Interviewer: The target is a DUF3293 domain-containing protein from Actinomycetes, possibly just one domain of it: MAHEHSDFQWTASSTLAQCTQGDYPWQHYLQTAVEFEGDRQAGTVWPVDCGEIGCEQPPLGPLHIITTVQPDSNPTSAENLARMAVLDHELQTAGIASITAIGVSFDGTHREESRAVFGLDDGQARALGLRFGQVAIFGWRGPRWSLLACATDRQEHRRWRWESLTTQ

The starting binder is a nanobody, numbered sequentially along its chain: QVQLVESGGGLVQPGGSLRLSCAASGFTISDYFMSWVRQAPGEGFEWVSSISPGGNTYDGDSAKGRFTTSRDDAKNTLYLQMSNLQPEDTGVYYCATIETFAGGYSLGSWGQGTQVTVSS

Where do they meet?

Designer: The nanobody's CDRs cover the target's stretch from Gln92 to Thr100, which runs from a helix through a loop into a strand. Its framework lies against the target loop around Leu60. All structures and binding effects here are computed rather than measured, and they may be mistaken.

Interviewer: We begin in CDR3. What does Ile98Trp do?

Designer: Computed binding goes down sharply. The binder's Ile98 rests against the target's Ala97, a small nonpolar contact. With tryptophan, the model finds no reliable binding arrangement, perhaps because the large ring cannot fit there.

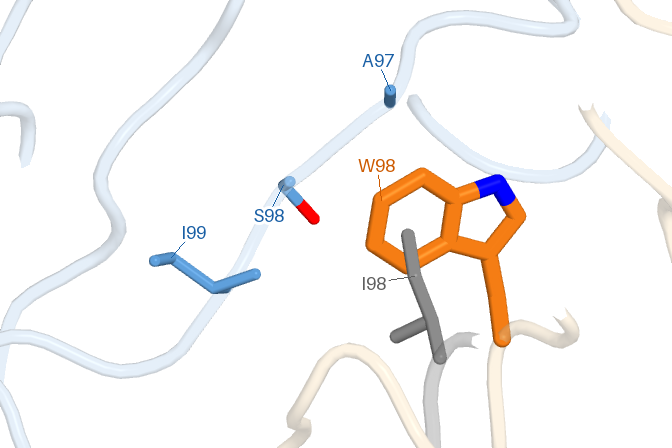
Ile98Trp beside the target's Ala97, Ser98 and Ile99, with the old side chain gray, the new one orange and target residues blue. The close-ups each come from a single predicted structure, whose polar contacts are dashed; the text goes by what most predictions agree on, which may be fewer bonds.

Interviewer: And Tyr105Asn, in the same loop?

Designer: It underperforms the parent sequence in silico by a wide margin. The tyrosine lies against the target's Asp88 and Arg115, while its backbone hydrogen-bonds to target Thr100. Asparagine keeps those backbone bonds but trades the packing for contact with target Ile99. A small polar side chain probably covers this surface poorly.

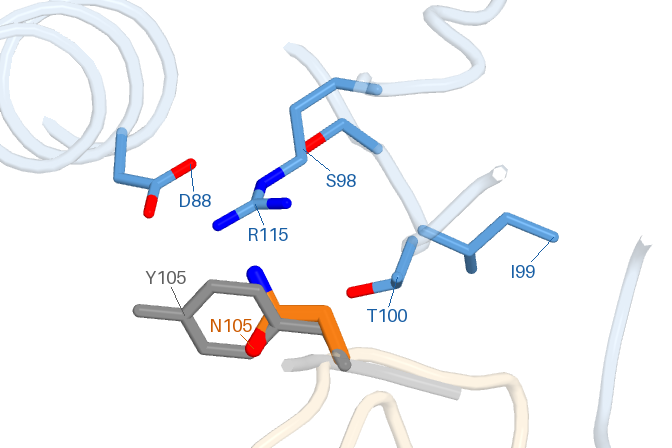
Tyr105Asn with the target's Asp88, Ile99, Thr100 and Arg115.

Interviewer: What about Ser50Val in CDR2?

Designer: That mutation is computed to be strongly unfavorable. The serine hydrogen-bonds to the backbone of the target's Gly95, and the variant has no dependable placement. Valine lacks the hydroxyl and adds a branch, and either change could disturb so close an approach.

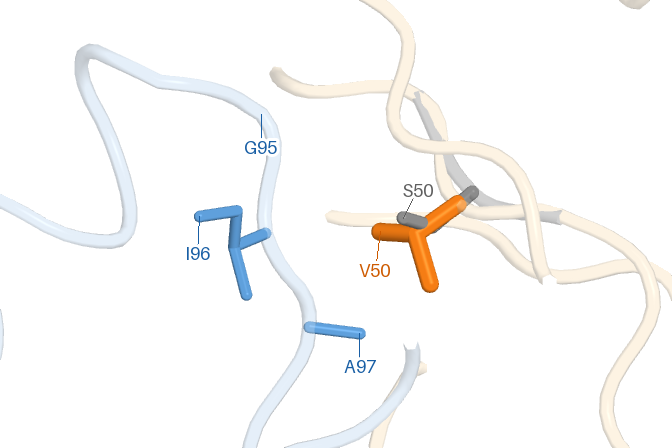
Ser50Val, laid onto the earlier design's pose, near the target's Gly95, Ile96 and Ala97.

Interviewer: How does Ser106Arg fare?

Designer: It is far less likely to bind, by the model. This CDR3 serine only grazes the target's Glu37, Gly38 and Ile99. Arginine might seem a natural partner for that glutamate, but no convincing complex emerges. The serine's faint contacts don't explain the drop, though there may be too little room for a long side chain.

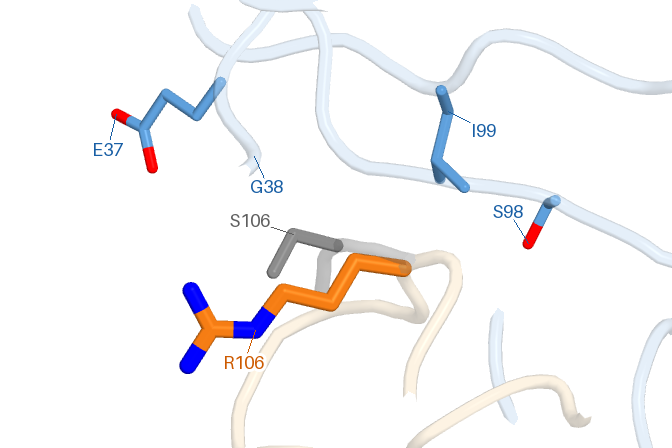
Ser106Arg near the target's Glu37, Gly38 and Ile99.

Interviewer: Back in CDR2, what happens with Asn56His?

Designer: Computed binding falls steeply. The asparagine hydrogen-bonds to the backbone of the target's Thr93, near the helix end. With histidine, the model cannot settle on a binding position. Its ring can donate a hydrogen bond too, but plausibly not with the reach and angle needed here.

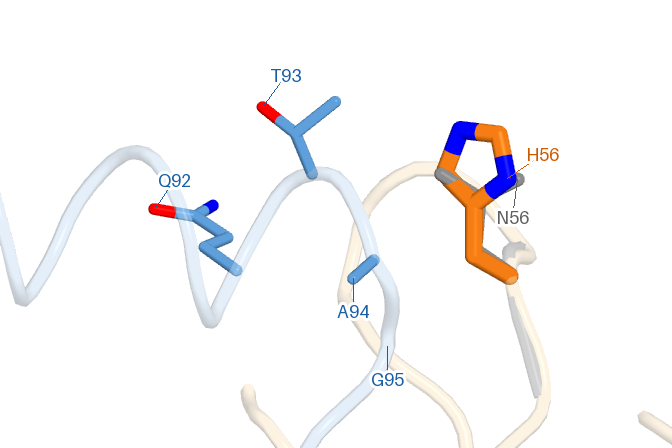
Asn56His, laid onto the earlier design's pose, beside the target's Gln92, Thr93 and Ala94.

Interviewer: What does Phe33Leu do in CDR1?

Designer: It outperforms the parent sequence in silico and is carried forward. Phenylalanine lies against the target's Gln92, Gly95, Ile96 and Ala97, and leucine keeps all of these except Ile96. The contacts alone don't explain the gain. A smaller side chain that is still nonpolar may sit more comfortably against this loop.

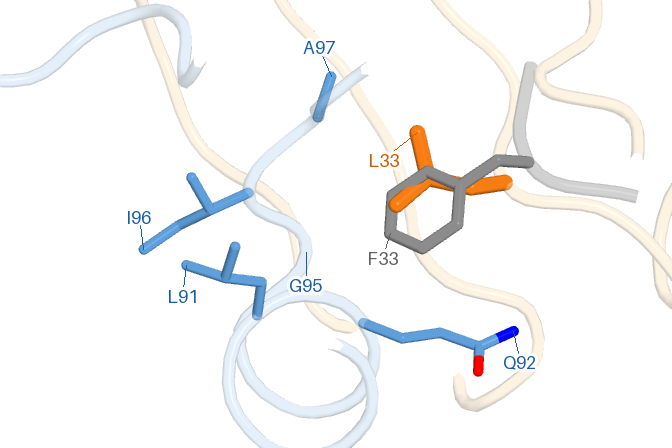
Phe33Leu against the target's Gln92, Gly95, Ile96 and Ala97.

Interviewer: With Leu33 in place, what about Ser52Asn?

Designer: Computed binding goes up, and this becomes the parent sequence. The CDR2 serine only brushes the target's Gln92, Thr93 and Gly95. Asparagine hydrogen-bonds to the backbone of Gln92 and Thr93 and rests on Gly95. Helix ends often expose backbone carbonyls, and the longer amide seems able to reach them.

Other contacts shift too. The binder's Tyr105 gains a hydrogen bond to target Gln92 and leaves target Arg115. Binder Pro53 loses its packing on target Gln92, and binder Tyr58 loses a hydrogen bond to the target's Gly119 backbone.

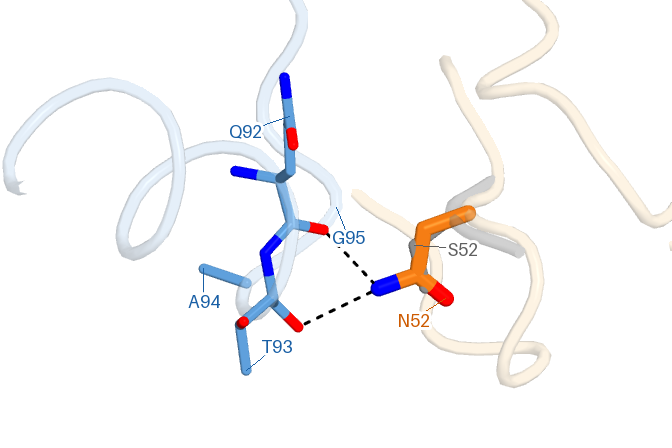
Ser52Asn beside the target's Gln92, Thr93 and Gly95.

Interviewer: On that background, how does Tyr105Ile do?

Designer: Computed binding is essentially unchanged, so the parent sequence stays. Isoleucine gives up the tyrosine's packing on the target's Asp88 and Gln92, along with the hydrogen bond to Gln92. It lies against target Ile99 and Arg115 instead, keeping the backbone bonds to Thr100. Asparagine kept those bonds too, on an earlier parent sequence, so nonpolar bulk may be what separates the two results.

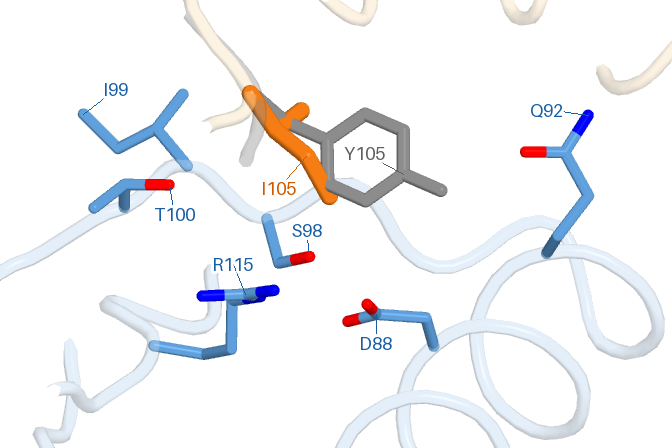
Tyr105Ile among the target's Asp88, Gln92, Ile99, Thr100 and Arg115.

Interviewer: And Leu107Gln, further along CDR3?

Designer: The variant is much less likely to bind, by the model. The binder's Leu107 meets the target's Leu60, which binder Phe45 also touches. With glutamine, no trustworthy complex forms. A polar amide is probably a poor substitute in this hydrophobic cluster.

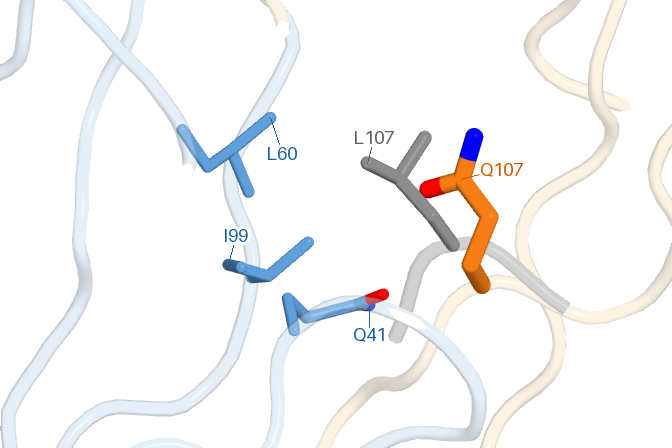
Leu107Gln, laid onto the earlier design's pose, near the target's Gln41, Leu60 and Ile99.

Interviewer: The next step is Ile98Ala. What happens?

Designer: It is computed to be highly unfavorable. The isoleucine's contact with the target's Ala97 gives way to an uncertain placement of the whole binder. Alanine may leave a gap where tryptophan would crowd, suggesting that this position needs a medium-sized nonpolar side chain.

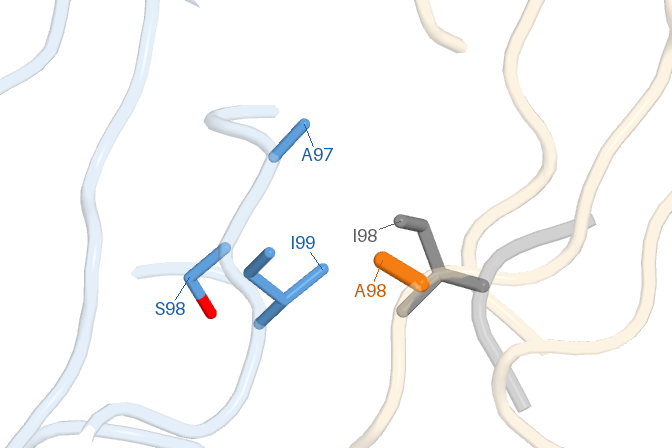
Ile98Ala beside the target's Ala97, Ser98 and Ile99.

Interviewer: What about Ser50Phe?

Designer: It underperforms badly in silico, and the model offers no reliable arrangement. Like valine, phenylalanine is larger than serine and has no hydroxyl to bond with the target's Gly95 backbone. Both results point to a small hydrogen-bond donor, though they cannot separate size from polarity.

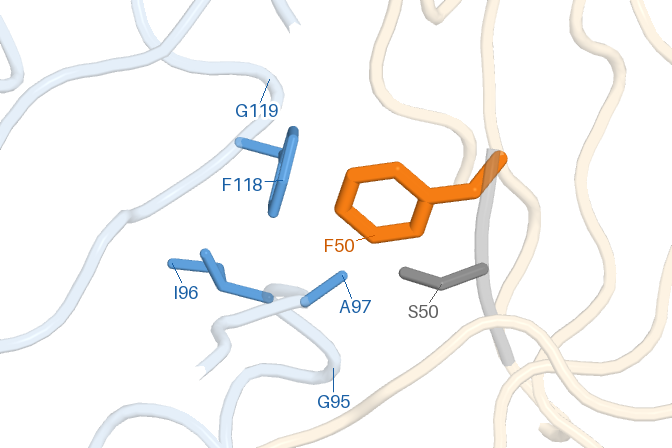
Ser50Phe near the target's Gly95, Ile96, Ala97 and Phe118.

Interviewer: How does Asn52Thr compare with the parent sequence?

Designer: Computed binding drops a long way. Asparagine bonds to the backbone of the target's Gln92 and Thr93, whereas the threonine variant cannot be placed with confidence. Threonine, like serine, is probably too short to make those bonds. Since serine still allowed a complex, threonine's extra methyl group may also get in the way.

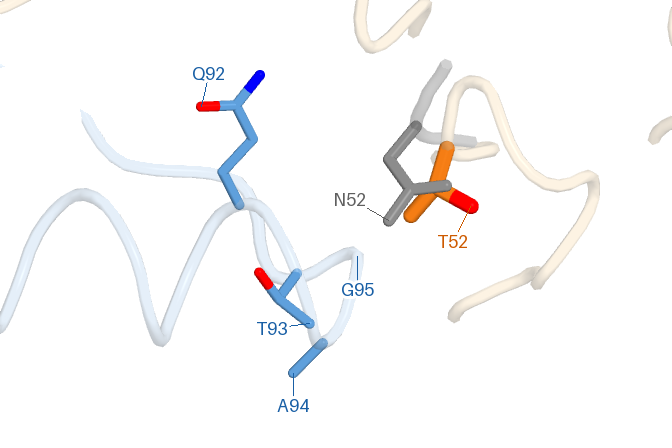
Asn52Thr beside the target's Gln92, Thr93 and Gly95.

Interviewer: And Tyr105Leu?

Designer: It performs about level with the parent sequence in silico and is not kept. Leucine leaves the target's Asp88 and Gln92 for Ser98, Ile99 and Arg115, while the backbone bonds to target Thr100 persist. Elsewhere, binder Leu33 picks up contact with target Gln92, and binder Tyr58 moves its hydrogen bond from target Gln124 to the Gly119 backbone. As with isoleucine, nonpolar packing appears to compensate for losing the ring and hydroxyl.

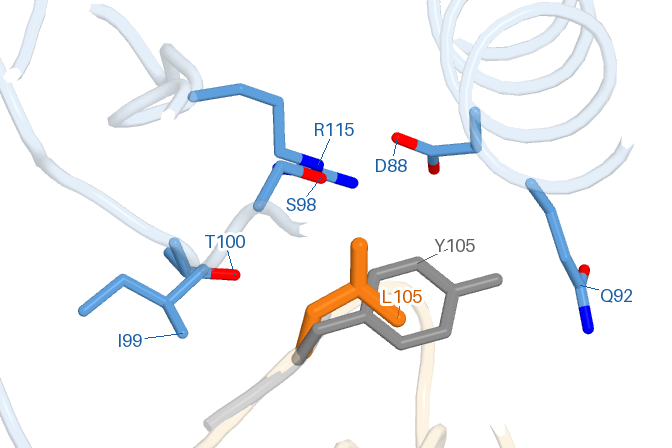
Tyr105Leu among the target's Asp88, Gln92, Ser98, Ile99, Thr100 and Arg115.

Interviewer: What does Leu107Glu do?

Designer: This mutation is computed to be very unfavorable. Leucine rests on the target's Leu60, but glutamate yields no credible complex. Burying a charge beside a hydrocarbon is costly. Because neutral glutamine also fares poorly, the likelier shared cause is the loss of hydrophobic contact.

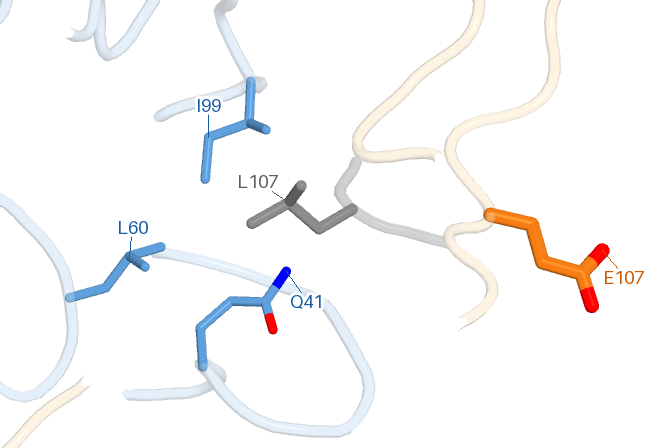
Leu107Glu, laid onto the earlier design's pose, near the target's Gln41, Leu60 and Ile99.

Interviewer: What about Tyr58Leu in CDR2?

Designer: Computed binding goes down, so the parent sequence is retained. Tyrosine lies across the target's Ile96, Gly119 and Leu120 and hydrogen-bonds to Gln124. Leucine keeps Ile96 and Gly119 but loses the other contacts. The ring's reach and its hydroxyl may both contribute.

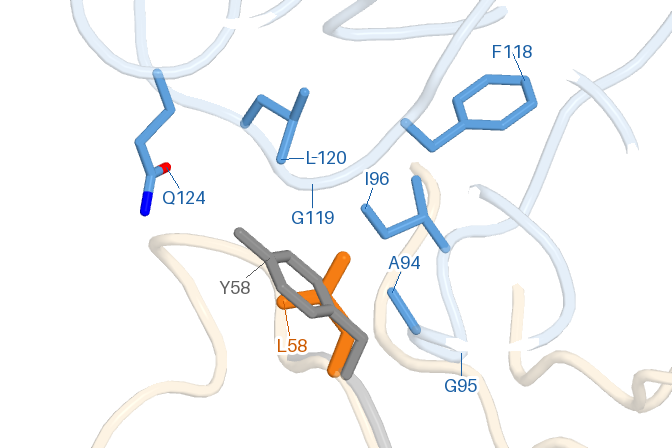
Tyr58Leu near the target's Ile96, Gly119, Leu120 and Gln124.

Interviewer: Which design comes out best overall?

Designer: The one carrying Phe33Leu and Ser52Asn. It far outperforms the starting nanobody in silico, and its interface is predicted with confidence.

Its sequence is: QVQLVESGGGLVQPGGSLRLSCAASGFTISDYLMSWVRQAPGEGFEWVSSINPGGNTYDGDSAKGRFTTSRDDAKNTLYLQMSNLQPEDTGVYYCATIETFAGGYSLGSWGQGTQVTVSS

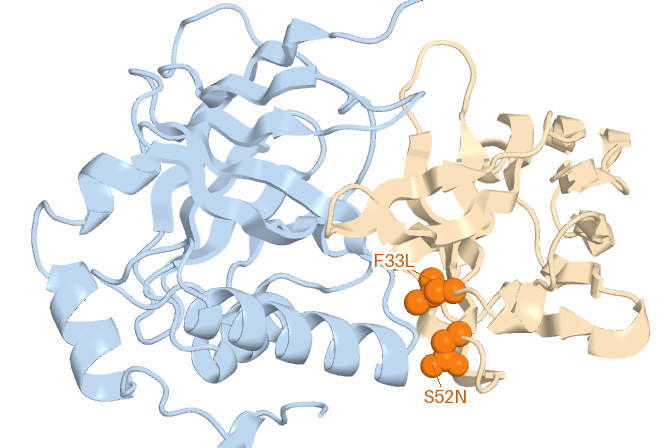
The whole final complex, with the target pale blue, the binder pale orange and the side chains changed from the start as orange spheres.

Interviewer: So what does this target want from a binder?

Designer: The predictions favor precisely sized hydrogen-bond donors facing the target's backbone from Gln92 to Gly95: the binder's Ser50, Asn52 and Asn56. Around them, they favor medium nonpolar side chains, with binder Leu33 and Ile98 on target Ala97 and binder Leu107 on target Leu60. Binder position 58 prefers tyrosine to leucine. Position 105 bonds through its backbone to target Thr100 and accepts tyrosine, isoleucine or leucine.

The framework supplies contacts that no step tests. Binder Phe45 and Trp47 make backbone bonds to the target loop around Gly61, and binder Asp61 forms a salt bridge with target Arg141.

In the binder, the predictions argue against larger nonpolar residues at 50, threonine at 52, histidine at 56, a much larger or smaller residue at 98, asparagine at 105, arginine at 106, and polar or charged side chains at 107.